Scientist: The target is a bacterial death domain-containing protein, or possibly one domain of it: MPAVVVANEWVETARLFGDPENVITDALRNYSIEQCQQRINQAVAQITGYKQQYHCDYKHFHRAIQIDESFLTQIEAQNPLWEEDTMEWEYWLEEQQVWLNRLGDILRR

The starting nanobody, numbered sequentially along its chain, is: QVQLVETGGGLVQPGGSLRLSCTASGFTFSDYAMTWYRQAPGKQRELVAVISDDGDTTNYTDSVRGRFTISRDNTKNMVYLQMNSLKPEDTAVYYCNVLDGDSWGQGTQVTVSS

Backbone model:
């Protein structure tokens, strides 16, 4: 397992707050939690945008474009880029799930 | 205006159980992952549990895994925390929030003492 070298100045700074190894580990854990939260919130913002644009959640949208001819006709008339939007909507749903899983891994440490 | 109201705290003996509830308003609740945080005296607020917007994914810190269960009811705009096998170290004020939210309720005090 590769190691990361931490400059002595930061080790001494960490020592002000407790055992340096624990302080550094806790700081990295907290930073990583915050980074995951930001990426989840970014995905949520995109997903919410598509829910507002299409007036439904993705599960309903995905099913309706396959089985509801009236719905599909309306979507094609009002949202000519709907196929591209479907791909992006799916991407952000997957992105949200990826970062939720990563957050879970971090919380277990 | 985002409002979060936590209830269900109390004084329990070690090994006991409590069920916390959180009522949320002022935003589209079903669009957001929800969290429980806790803050013990003299310590920073820490994330305890997360539940995804649809409820399908849950995550917990290691210290509560297997003992606490987060759940939600999107029809009632509520999130819950079932706490079993409580320990003195679980003593804290418990808060719910959206993930990384800026608005906080008063919290609910959980005290576990022998």
């Amino acid at each position: 397992m590769p190691a990361v070298v931490v400059a002595n100045e930061w080790v001494e700074t960490a020592r002000l707050f407790g055992d340096p190894e624990n302080v550094i580990t806790d700081a990295l854990r907290n930073y990583s939690i915050e980074q995951c939260q930001q990426r989840i919130n970014q995905a949520v913002a995109q997903i919410t945008g598509y829910k507002q644009q299409y007036h439904c959640d993705y599960k309903h949208f995905h099913r309706a474009i396959q089985i509801d001819e009236s719905f599909l006709t309306q979507i094609e008339a009002q949202n000519p880029l709907w196929e591209e939007d479907t791909m992006e909507w799916e991407y952000w749903l997957e992105e949200q799930q990826v970062w939720l899983n990563r957050l879970g891994d971090i919380l277990r440490r | 205006q985002v409002q979060l109201v936590e209830t269900g705290g109390g004084l329990v003996q070690p090994g006991g159980s409590l069920r916390l509830s959180c009522t949320a308003s002022g935003f589209t609740f079903s669009d957001y992952a929800m969290t429980w945080y806790r803050q013990a005296p003299g310590k920073q607020r820490e994330l305890v549990a997360v539940i995804s917007d649809d409820g399908d994914t849950t995550n917990y810190t290691d210290s509560v895994r297997g003992r606490f269960t987060i759940s939600r009811d999107n029809t009632k705009n509520m999130v819950y925390l079932q706490m079993n096998s409580l320990k003195p170290e679980d003593t804290a004020v418990y808060y719910c929030n959206v993930l990384d939210g800026d608005s906080w309720g008063q919290g609910t005090q959980v005290t576990v003492s022998s």

All structures and binding effects here are computed estimates that only experiments could confirm.

What does S52R, in the nanobody's CDR2, do?

Colleague: It is expected to reduce affinity sharply. S52 only grazes the target's L100, and with arginine there the complex has no reliable pose. A long, charged side chain probably cannot fit in the serine's place.

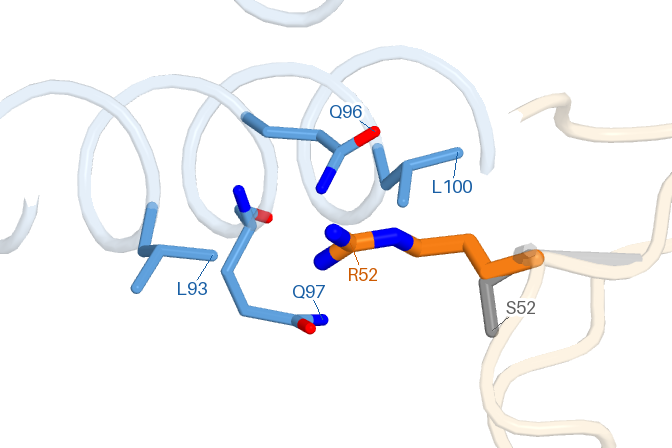
S52R laid onto the earlier pose near target L93, Q96, Q97 and L100, with the old side chain gray, the new one orange and the target's residues blue. Throughout, dashed lines are the polar contacts of just the one model drawn; the text counts only contacts that most of the models share.

Scientist: And D53K, next door?

Colleague: Predicted binding is greatly reduced. D53 lies at the edge of contact with the target's K51 and Q96, and the lysine variant cannot be placed with confidence. Putting a positive charge beside K51 may create repulsion.

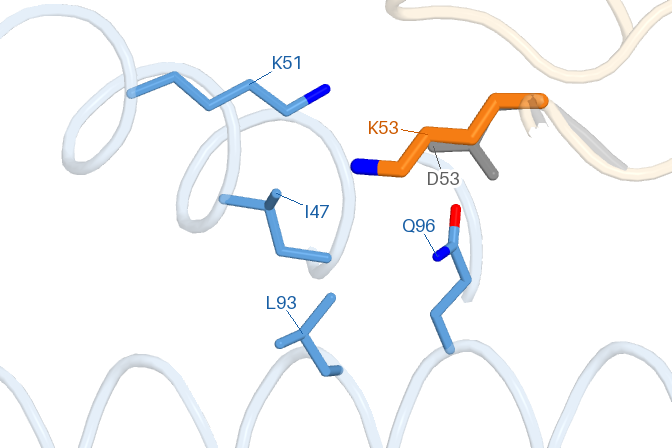
D53K laid onto the earlier pose near target I47, K51, L93 and Q96.

Scientist: What about L99V in CDR3?

Colleague: That edit is predicted to improve binding, so it enters the parent sequence. Valine keeps leucine's packing against the target's Q37 and I40. A backbone hydrogen bond to the target's N41 goes, but the nanobody's D100 gains contact with Q38. The shorter side chain may let the loop settle more closely against that helix.

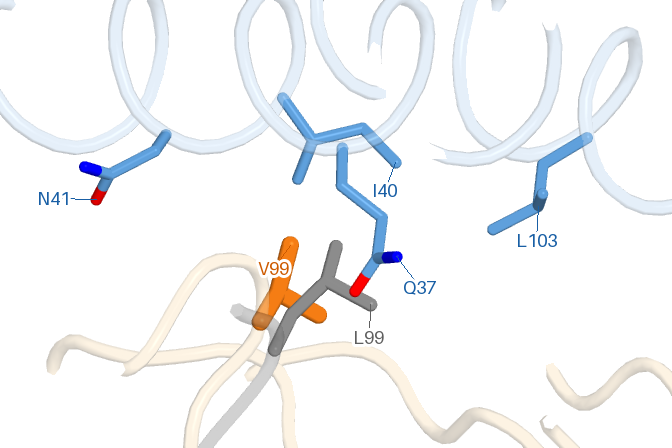
L99V with target Q37, I40, N41 and L103.

Scientist: How does D31I in CDR1 fare?

Colleague: It is predicted to impair binding severely. D31 hydrogen-bonds to the target's T48 and forms a salt bridge with its K51. Isoleucine's side chain can do neither, which may be why no dependable pose emerges.

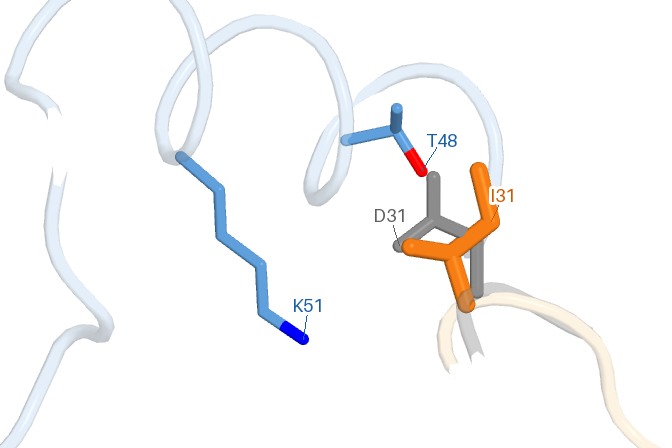
D31I with target T48 and K51.

Scientist: And D100V, back in CDR3?

Colleague: Predicted binding is reduced. The nanobody's D100 rests against the target's Q37, Q38 and N41, and its backbone hydrogen-bonds to Q37. Valine loses that bond and the Q38 contact. This patch of amide side chains seems to suit a polar partner.

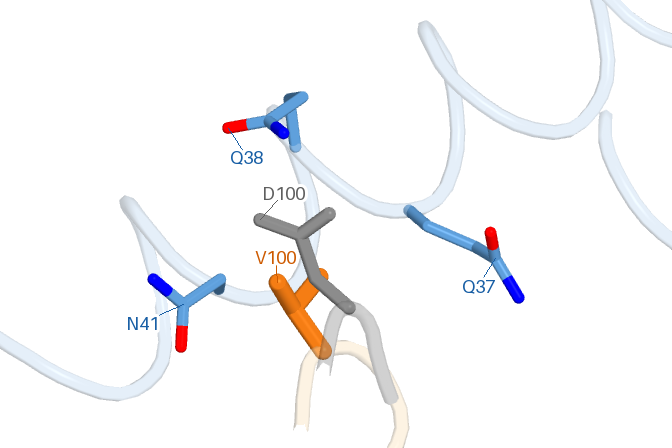
D100V with target Q37, Q38 and N41.

Scientist: What happens with N59W in CDR2?

Colleague: Predicted binding is essentially unchanged, so the parent sequence keeps asparagine. N59 hydrogen-bonds to the backbone of the target's L100 and lies against G104. Tryptophan gives up the bond and touches N101, G104 and R108, with the nanobody in a different pose. The broader contact may offset the lost bond.

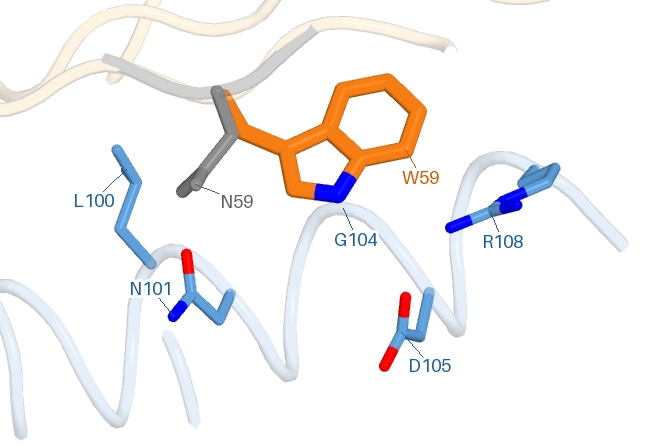
N59W, with the old binder laid onto the new pose, near target L100, N101, G104, D105 and R108.

Scientist: What about D31L?

Colleague: This variant is expected to reduce affinity greatly. As with isoleucine, there is no trustworthy pose, and the side chain cannot replace aspartate's bonds to the target's T48 and K51. The shared loss of polarity looks more important than where the side chain branches.

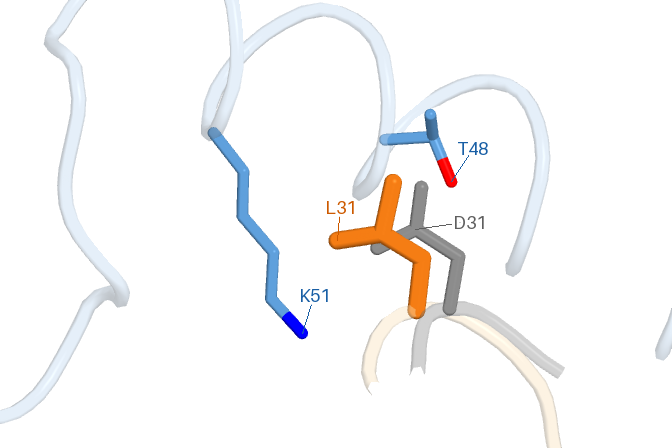
D31L with target T48 and K51.

Scientist: And A33M in CDR1?

Colleague: Predicted binding is much reduced. A33 just brushes the target's I40, and methionine leaves the complex without a convincing pose. Its chemistry suits an isoleucine neighbor, so its length is the likelier problem.

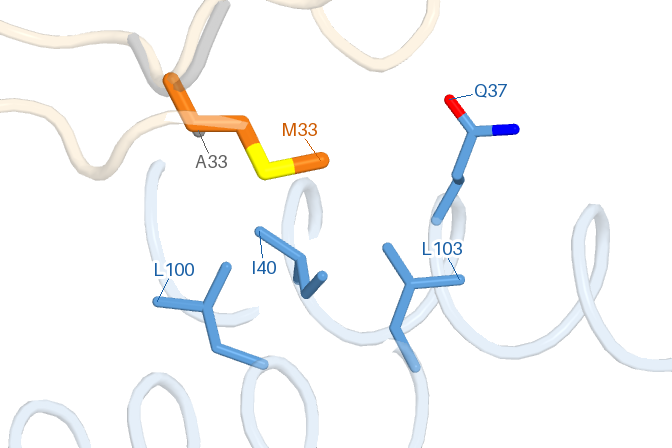
A33M laid onto the earlier pose near target Q37, I40, L100 and L103.

Scientist: What if A33V and D53M come together?

Colleague: The pair is expected to enhance affinity, and both edits join the parent sequence. V33 packs against the target's I40, V44 and Q96. D53, which by now forms a salt bridge with the target's K51, gives way to a methionine that contacts V44, I47 and Q96 and makes a backbone hydrogen bond to Q96.

The nanobody's V50 also gains contact with the target's L100, and its V99 with N41, while its Y32 leaves V44. Covering the hydrophobic patch plausibly outweighs the lost salt bridge, though neither edit can be credited alone.

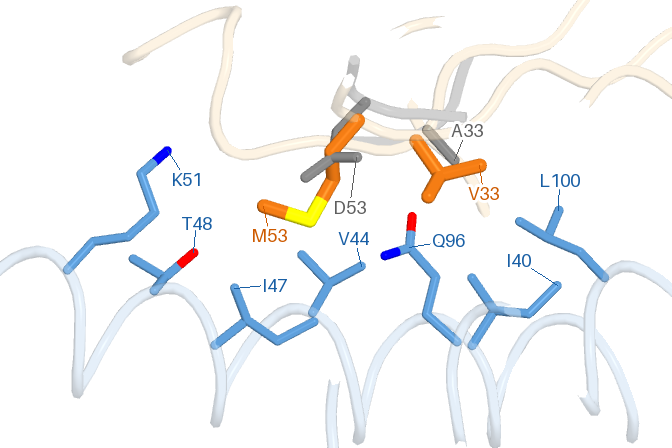
A33V and D53M with target I40, V44, I47, T48, K51, Q96 and L100.

Scientist: What does F29I in CDR1 do?

Colleague: Predicted binding is improved, and the edit is carried forward. Neither residue makes lasting contact with the target, and the nanobody's V50 loses its contact with the target's L103. The contacts do not explain the gain, although a change in how CDR1 sits is possible.

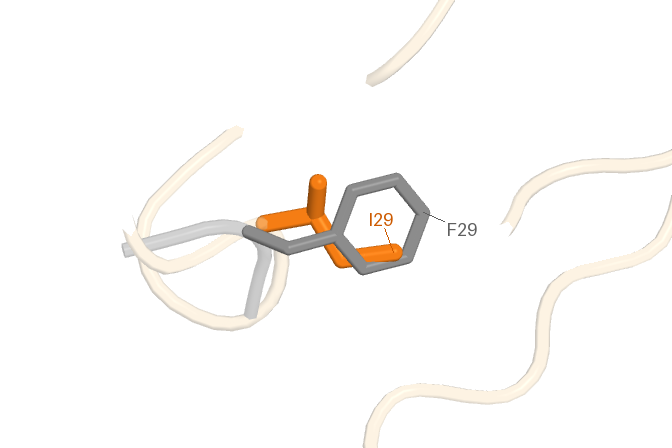
F29I, with no target residue close enough to be drawn.

Scientist: And T35S, also in CDR1?

Colleague: Predicted binding stays about the same, and threonine is retained. T35 skims the target's Q37, while serine has no consistent contact. The nanobody's V99 loses its contact with the target's N41, and its D100 loses the backbone bond to Q37, apparently at little cost.

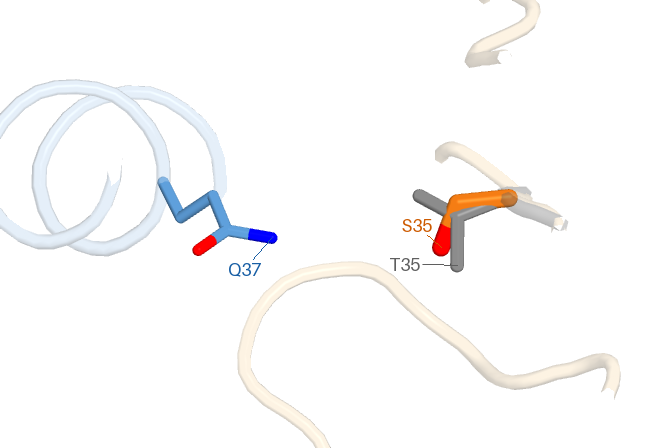
T35S with target Q37.

Scientist: How about D31E with M53H?

Colleague: Together they are predicted to impair binding. E31 keeps the salt bridge to the target's K51 but loses the packing and backbone bond with T48. H53 hardly reaches the target's Q96, giving up methionine's packing and backbone bond.

The nanobody's V33 also loses the target's V44 and Q96, and its S30 loses a backbone bond to K51. Either edit could be responsible, but keeping the charge pair is evidently not enough here.

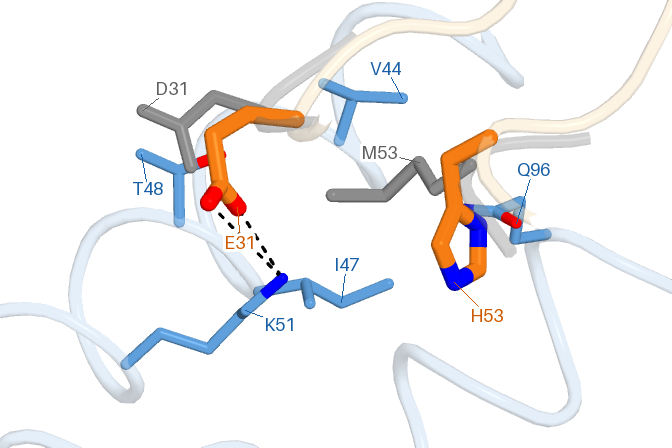
D31E and M53H with target V44, I47, T48, K51 and Q96.

Scientist: What about S52L?

Colleague: It is expected to reduce affinity substantially. Serine lightly touches the target's Q96 and L100, whereas leucine presses against I40 and L100 in an altered pose. Taken with the arginine variant, this suggests that bulk here disturbs the fit even when the side chain is hydrophobic.

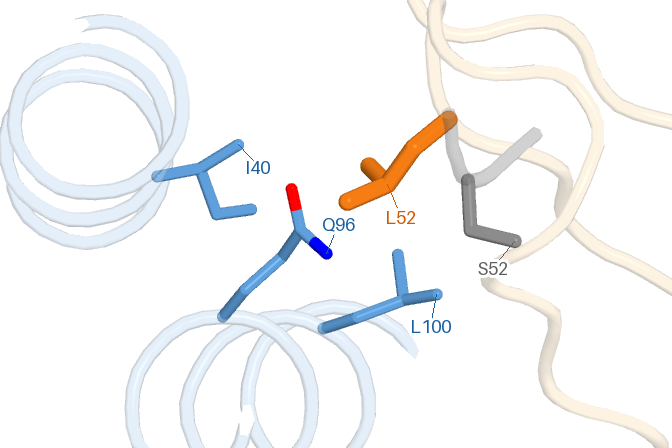
S52L with target I40, Q96 and L100.

Scientist: And T57L in CDR2?

Colleague: Predicted binding is effectively level, so the parent sequence stays as it is. Both side chains lie against the target's Q97 and L100, but only threonine hydrogen-bonds to Q97. That bond may be dispensable, or leucine's larger nonpolar surface may compensate.

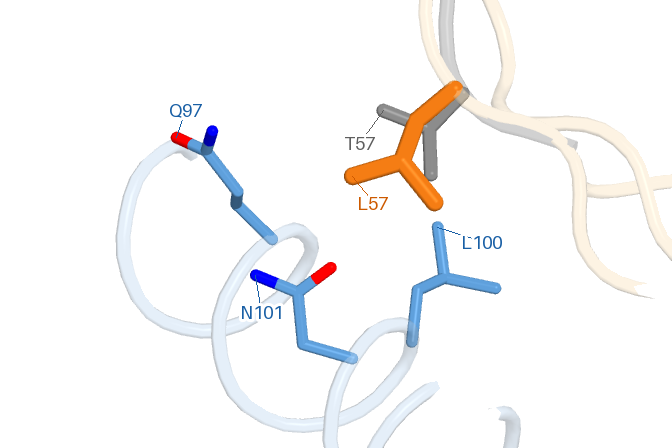
T57L with target Q97, L100 and N101.

Scientist: What happens with N59F?

Colleague: That edit is predicted to impair binding. Phenylalanine contacts the target's L100, N101 and G104 but cannot make asparagine's bond to the L100 backbone. The nanobody's V50 also loses contact with the target's L100, its M53 loses the backbone bond to Q96, and its T57 stops packing against Q97. The ring may unsettle CDR2 without the compensation that tryptophan finds in its different pose.

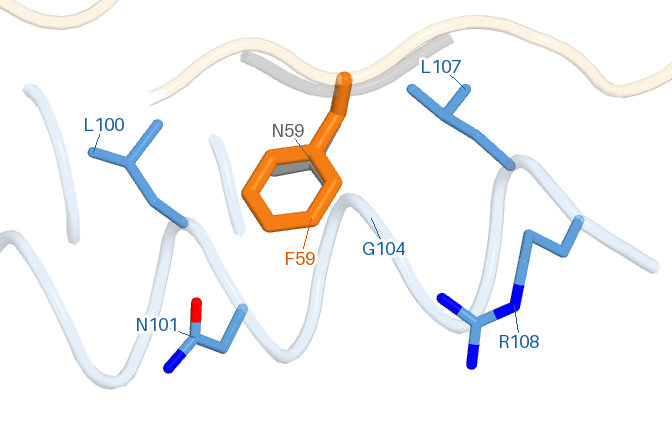
N59F with target L100, N101, G104, L107 and R108.

Scientist: And D31T?

Colleague: Predicted binding is reduced. Threonine preserves the packing and backbone bond with the target's T48, but the salt bridge to K51 goes, as does the backbone bond from the nanobody's S30 to K51. The drop is milder than with isoleucine or leucine in an earlier parent sequence, which suggests that a small polar residue does part of aspartate's job.

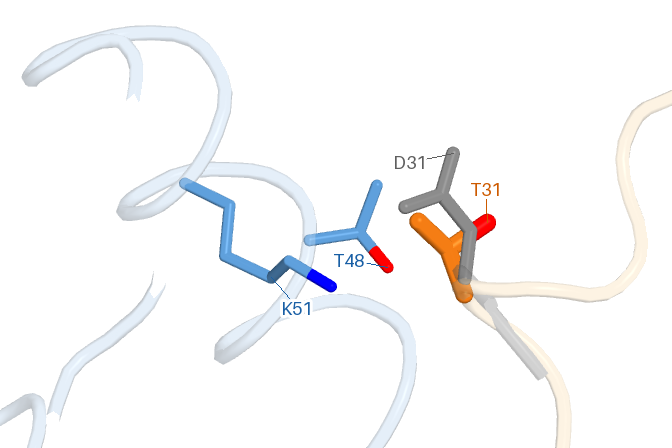
D31T with target T48 and K51.

Scientist: Which design comes out best overall?

Colleague: The one carrying F29I, A33V, D53M and L99V. It has a confidently modelled interface and is expected to enhance affinity greatly over the start. Its sequence is: QVQLVETGGGLVQPGGSLRLSCTASGFTISDYVMTWYRQAPGKQRELVAVISMDGDTTNYTDSVRGRFTISRDNTKNMVYLQMNSLKPEDTAVYYCNVVDGDSWGQGTQVTVSS

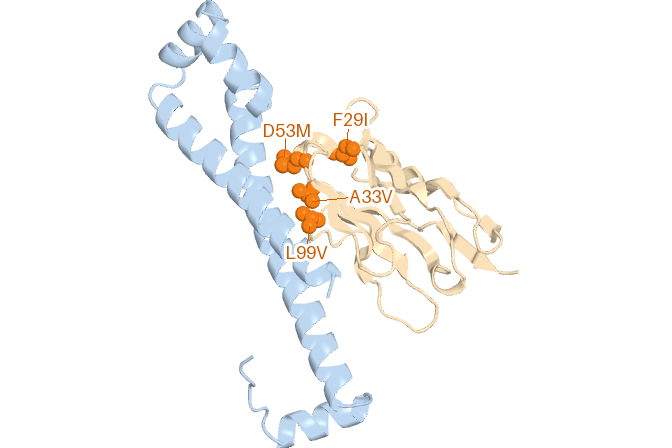
The final complex, with the target pale blue, the nanobody pale orange and the side chains that differ from the start as orange spheres.

Scientist: So what does this target want from a binder?

Colleague: The predictions favor well-fitted hydrophobic side chains against its helices, with polar partners around them. On the nanobody, that means V33 and M53, tested as a pair, over the target's I40, V44, I47 and Q96, and a compact V99 against Q37, I40 and N41. I29 is favored without touching the target.

Among the nanobody's polar residues, the predictions favor D31 facing the target's T48 and K51, and D100 by Q37, Q38 and N41. N59 bonds to the target's L100 backbone, and neither aromatic replacement does better. The modelled interface also pairs the nanobody's D54 and D56 with the target's K59, its Y37 with Q37, its L47 with L103 and L107, and its D62 with L107 and R108, though no variant tests those positions.

Nanobody positions 35 and 57 tolerate the edits tried. The predictions argue against bulk at 52, a long side chain at 33, lysine at 53, phenylalanine at 59, and removing the negative charge at 31 or 100.